User: The target is acyl carrier protein from Gammaproteobacteria, and the binder is a nanobody. Where do they meet?

Target sequence: MLAQETVLDKLREWMEELFEIAPEEVQLESNLASDLDVDSIDAIDLVVKIKELTGKQVNPEDFKNVRTVQDVVVVIQNMSAA

Starting nanobody: EVQLVESGGGLVQPGGSLTLSCAASGSTSGIDIMAWYRQAPGKKRELVAGIDSGGSAKYMDSVKGRFTISRDNAKNSVYLQMNSLRAEDTAVYYCAAFEFFEDTIFYGEEYWGQGTLVTVSS

Backbone model:
Amino acid sequence: MLAQETVLDKLREWMEELFEIAPEEVQLESNLASDLDVDSIDAIDLVVKIKELTGKQVNPEDFKNVRTVQDVVVVIQNMSAA
Amino acid sequence: EVQLVESGGGLVQPGGSLTLSCAASGSTSGIDIMAWYRQAPGKKRELVAGIDSGGSAKYMDSVKGRFTISRDNAKNSVYLQMNSLRAEDTAVYYCAAFEFFEDTIFYGEEYWGQGTLVTVSS
Repeated sequence: MLAQETVLDKLREWMEELFEIAPEEVQLESNLASDLDVDSIDAIDLVVKIKELTGKQVNPEDFKNVRTVQDVVVVIQNMSAA
Repeated sequence: EVQLVESGGGLVQPGGSLTLSCAASGSTSGIDIMAWYRQAPGKKRELVAGIDSGGSAKYMDSVKGRFTISRDNAKNSVYLQMNSLRAEDTAVYYCAAFEFFEDTIFYGEEYWGQGTLVTVSS
């Protein structure tokens, strides 16, 4: 199971690389849509990065209630533990 | 179930143009986003362009101004017009389609084509 800090660091890296979002704006409480302006097209590419990191198939049900950075961290941690 | 079929790949000279096409069939009424990804040998798959059902498009930085994504909702098809092609554009191009959950930016279902090869070489 990946540590929260490790997962958050990866998310910050991806947010900067893919969406040009400054790493310091990416906090656990940040809302993906309203705070970071991540839209549905952006979200697709983020899921691709998650698959690459974990090496596992994404279960769409795990993302059904995801709204914040913390929610994404929890999903990645759960995928890593399984 | 949705099936995606790509076409239009081939060999082209630098500076040339190609149009890729992708047709979706099956249970297509739920598709929200269609997109093109590419994967060069030894590289990770990367998003080239995506387009929503309303026609709003996004592009990776290296293709902005050269590639245009478009969509025909009546035909359930997405197109990628590739202009000013460079050797670095050589890759297998994959069509993708996504269905979204209500009230989220994350998709619930994803569908992928088998890919079409684009080779840019003199």

Reply: The site is largely helical, with hydrophobic target residues such as L32, A43, I44, V47 and F63 alongside charged D39, D42 and K64. The nanobody engages it mainly through CDR3. Numbering runs sequentially along each chain, without an antibody scheme. No binder here has been made or tested; all structures and binding effects are predictions.

User: Is T104S in the binder predicted to improve on the start?

Reply: Yes, it is a predicted improvement, and it carries forward. In CDR3, threonine grazes target F63, K64, V66 and R67. Serine keeps the hydroxyl, drops a methyl and grazes all but V66. These faint contacts don't explain the gain.

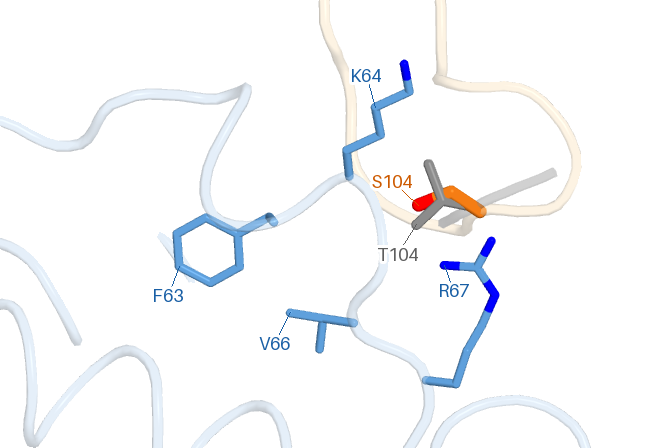
T104S near target F63, K64, V66 and R67, with the old side chain gray, the new one orange and target residues blue. Throughout, dashed lines are the polar contacts of just the one model drawn; the description keeps to bonds found in a majority of the models.

User: What does F98Y do to the strength of the complex?

Reply: It greatly strengthens predicted binding and is kept. Either ring at this CDR3 position rests against target I44, while binder K44 gains a salt bridge to target E52. The added hydroxyl may act indirectly, by adjusting how the nanobody sits.

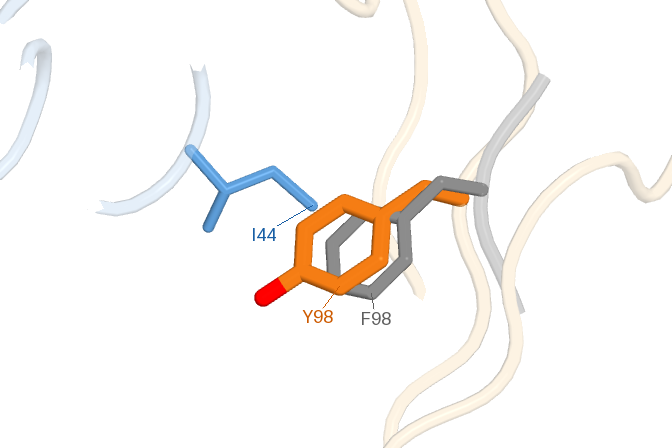
F98Y beside target I44.

User: Would G108S be preferred over the best design so far?

Reply: Yes, it is expected to bind better, so it stays. Like glycine, serine at this CDR3 position only brushes target P60, but neighboring binder Y107 now lies against that proline. Serine may steady the loop while taking little room.

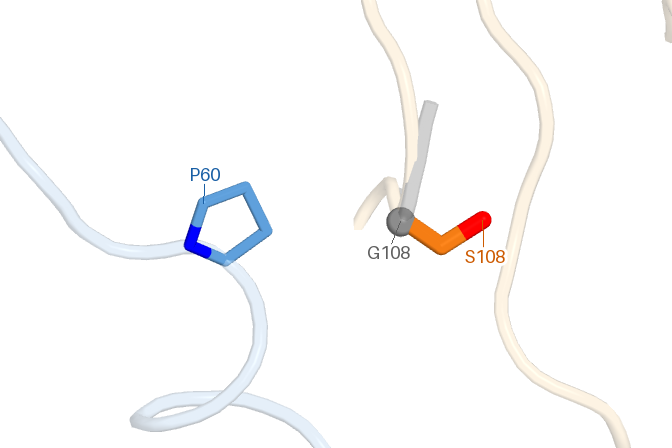
G108S near target P60.

User: Is this binder improved by D52N?

Reply: It appears not; predicted binding is about the same, so aspartate stays. In CDR2, it skims target I41, while asparagine has no lasting contact. The charge here seems to matter little.

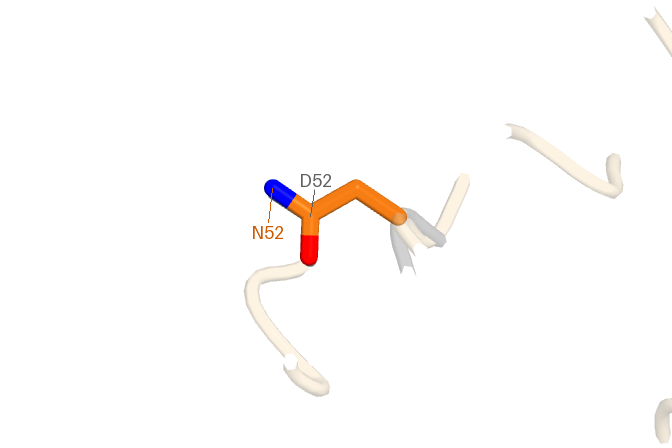
D52N, with no target residue close enough to be drawn.

User: Is Y107V predicted to be an improvement?

Reply: No, it is a predicted step backward. The CDR3 tyrosine lies against target V47 and P60, whereas valine meets I44 instead. Binder I33 and F100 lose their own contacts with target I44. Valine is hydrophobic but probably lacks the reach needed here.

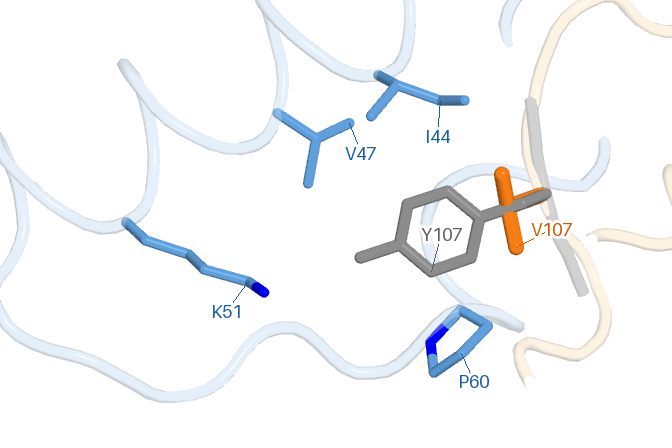
Y107V among target I44, V47, K51 and P60.

User: What does I33N do to the complex?

Reply: It weakens it in the model. Isoleucine in CDR1 sits against target S40, I41 and I44, while asparagine only hydrogen-bonds to S40. That bond apparently cannot repay the lost hydrophobic contact.

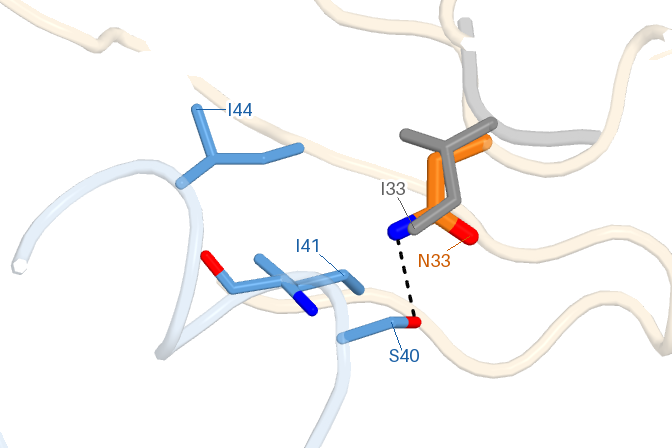
I33N beside target S40, I41 and I44.

User: Would K58W be preferred for engaging the target?

Reply: No; neither design is predicted to bind better, and lysine stays. This CDR2 lysine forms salt bridges with target D39 and D42 and touches I41, while tryptophan finds no steady partner. The bridges may bring little net benefit, as often happens when water competes for the charges.

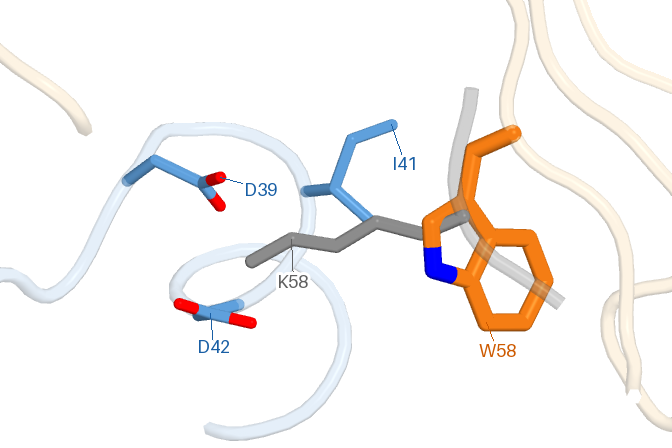
K58W near target D39, I41 and D42.

User: Is the binder improved by S108W?

Reply: It appears not; predicted binding worsens sharply. Serine only brushes target P60, whereas tryptophan presses against A43, I44 and V47. New contacts form elsewhere, including a salt bridge from binder E102 to target K64, but binder F101 loses target P60 and E61, and binder K44 loses its bridge. The bulky ring probably forces the loop to rearrange.

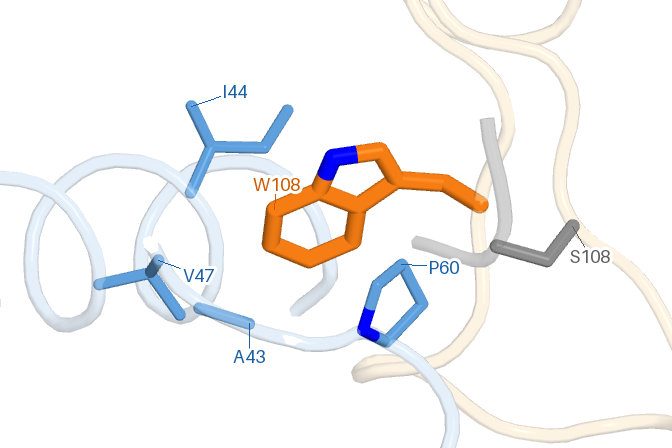
S108W among target A43, I44, V47 and P60.

User: Is F101L predicted to improve on the best design so far?

Reply: No, the prediction is a large step backward. The CDR3 phenylalanine covers target P60, E61 and K64, and leucine gives up E61. Binder F100 also loses target I44, and binder K44 loses target E52. A broad, flat ring may suit this helical surface better than a branched chain.

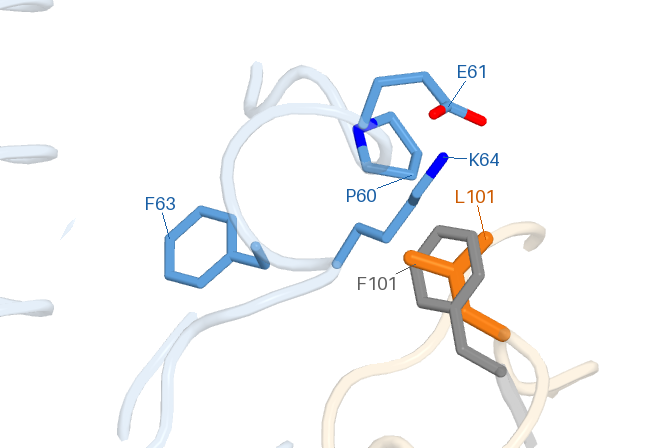
F101L beside target P60, E61, F63 and K64.

User: How does S108L affect the strength of the complex?

Reply: It greatly weakens predicted binding. Leucine keeps serine's light touch on target P60 and adds only glancing contact with I44 and V47. Those contacts explain little, but together with tryptophan, the result suggests this position needs a small residue.

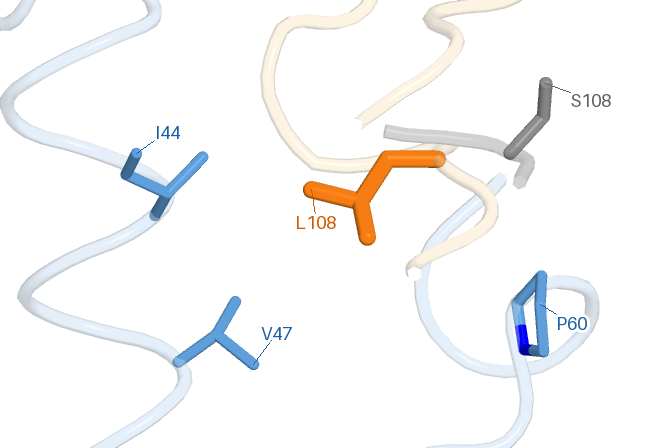
S108L near target I44, V47 and P60.

User: Would a design with both I105L and Y107T be preferred?

Reply: No, the best design so far is expected to bind better. At CDR3 position 105, leucine keeps target L32, V38 and D39, trades A43 for A33 and loses a backbone hydrogen bond to S40. Threonine at 107 leaves target V47 and P60 for I44, as valine does. Neither substitution can be assigned the loss alone.

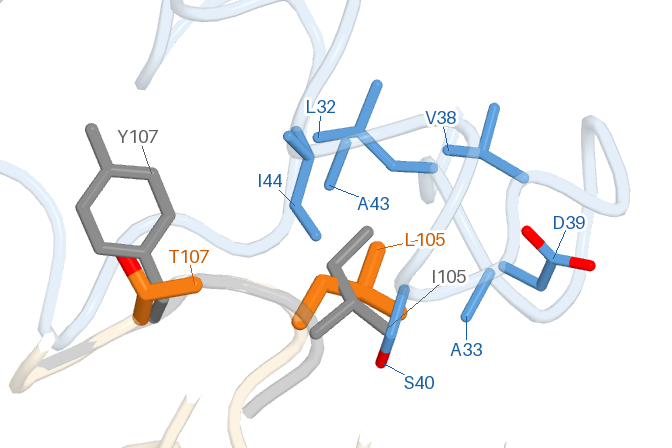
I105L and Y107T with target L32, A33, V38, D39, S40, A43 and I44.

User: Is the binder improved by I105H?

Reply: It appears not; modelled binding is far worse. Isoleucine nestles among target L32, V38, D39 and A43, while histidine offers only a hydrogen bond to S40. Binder Y107 also loses target P60. A polar ring seems poorly matched to this mostly hydrophobic patch.

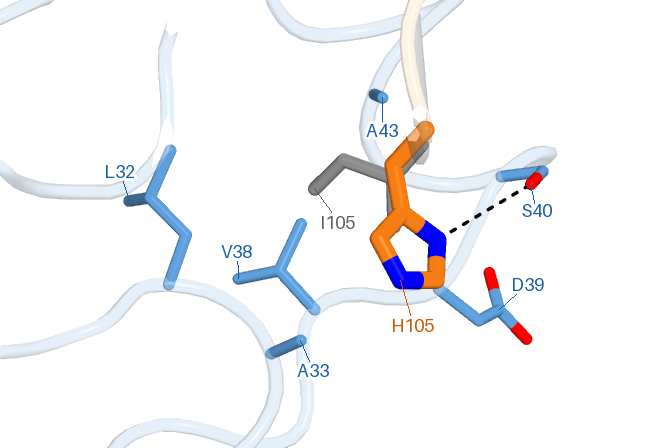
I105H among target L32, A33, V38, D39, S40 and A43.

User: Is S104G predicted to be an improvement?

Reply: No, it is a large predicted setback. Serine lightly touches target S40, F63, K64 and R67, and glycine grazes only R67. Next door, binder I105 loses target V38 and A43, so glycine's flexibility may unsettle that part of the loop.

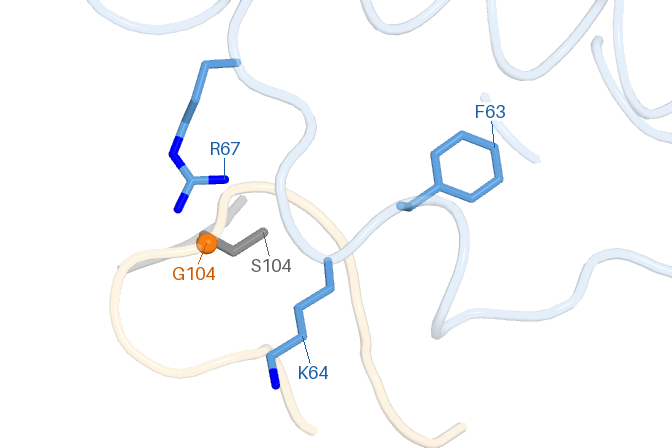
S104G near target F63, K64 and R67.

User: What does Y98V do to the strength of the complex?

Reply: It weakens it severely in the model. Valine still meets target I44, and binder Y37 gains contact with target I44 and V48, but the bridge from binder K44 to target E52 disappears. That bridge is also absent with phenylalanine, suggesting that tyrosine supports a more favorable fit.

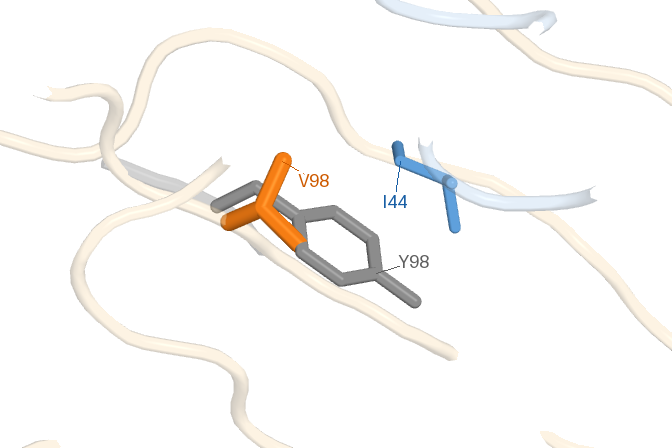
Y98V beside target I44.

User: Would F101Q be preferred over the best design so far?

Reply: No, it is predicted to bind far worse. Glutamine retains target K64 but loses P60 and E61. Since leucine also fares badly, the aromatic shape probably matters beyond hydrophobicity alone.

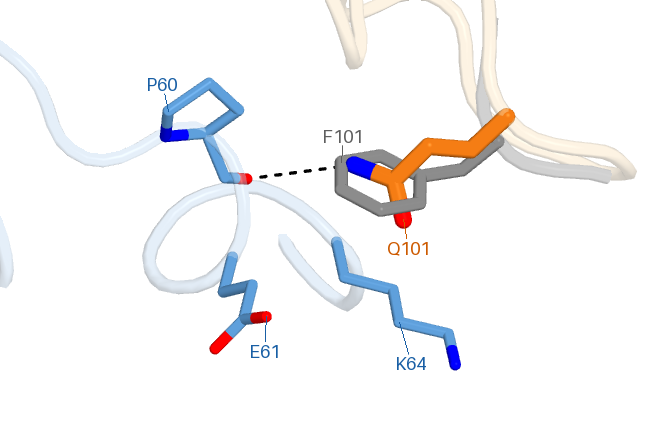
F101Q beside target P60, E61 and K64.

User: Is the binder improved by D32E together with I33V?

Reply: It appears so; predicted binding is better, and both CDR1 substitutions carry forward. Neither acidic residue at 32 has a steady target contact. Valine at 33 keeps target I41 and I44 but releases S40. Binder K58 adds close contact with target D42, while binder E110 loses its salt bridge to target K51. The contacts don't clearly explain the gain, and neither substitution can take sole credit.

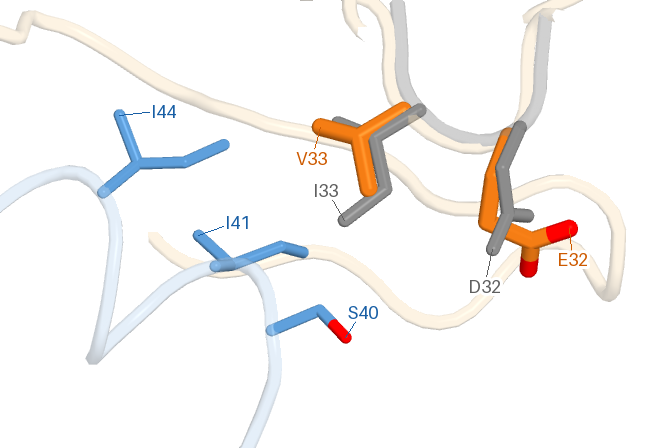
D32E and I33V with target S40, I41 and I44.

User: Is F101D with I105S predicted to be an improvement?

Reply: No, it is a large predicted step backward. Aspartate at 101 loses target P60 and E61 and only skims K64, perhaps repelled by E61. Serine at 105 keeps target L32 but loses V38, D39 and A43. Both remove hydrophobic surface, though their effects cannot be separated.

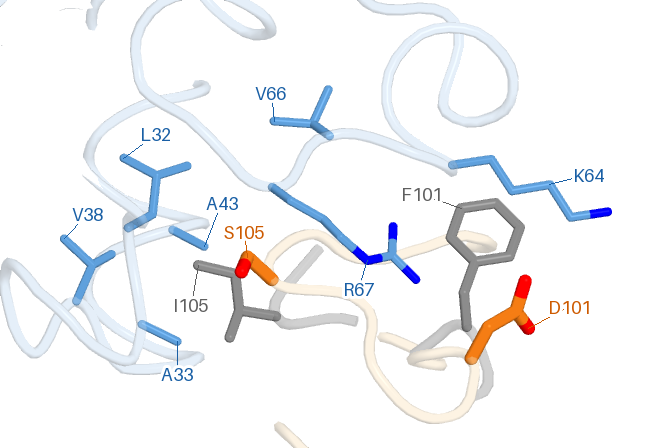
F101D and I105S with target L32, A33, V38, A43, K64, V66 and R67.

User: Which design is best overall?

Reply: The one carrying D32E, I33V, F98Y, T104S and G108S, which is predicted to bind far better than the start, with a confidently modelled interface.

Final sequence: EVQLVESGGGLVQPGGSLTLSCAASGSTSGIEVMAWYRQAPGKKRELVAGIDSGGSAKYMDSVKGRFTISRDNAKNSVYLQMNSLRAEDTAVYYCAAYEFFEDSIFYSEEYWGQGTLVTVSS

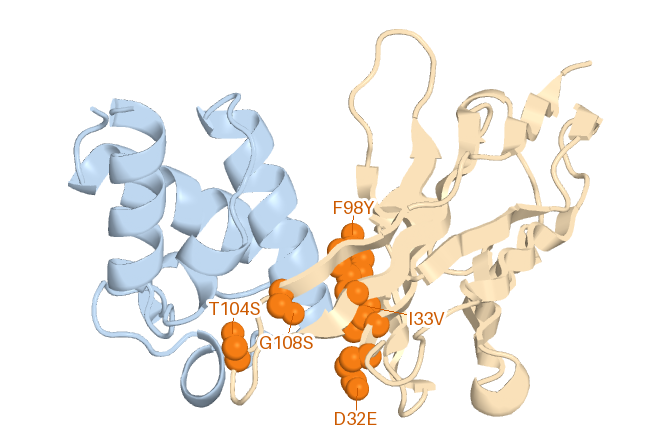
The whole final complex, with the target pale blue, the binder pale orange and side chains that differ from the start as orange spheres.

User: What does this target want from a binder?

Reply: The predictions favor a hydrophobic, aromatic CDR3: F101 across target P60, E61 and K64, I105 against target L32, V38 and A43, Y107 reaching target V47 and P60, and Y98 on target I44. Binder F100 and F106 add hydrophobic contact, and D103 makes a backbone hydrogen bond to target R67, though no substitution probes these positions.

They also favor serine at binder positions 104 and 108, probably to support the loop, and a branched hydrophobic residue at 33 against target I41 and I44. The charges at binder 52 and 58 seem individually dispensable. They disfavor bulk at 108, glycine at 104, losing the rings at 98, 101 or 107, and trading hydrophobic contact at 33 or 105 for a polar side chain.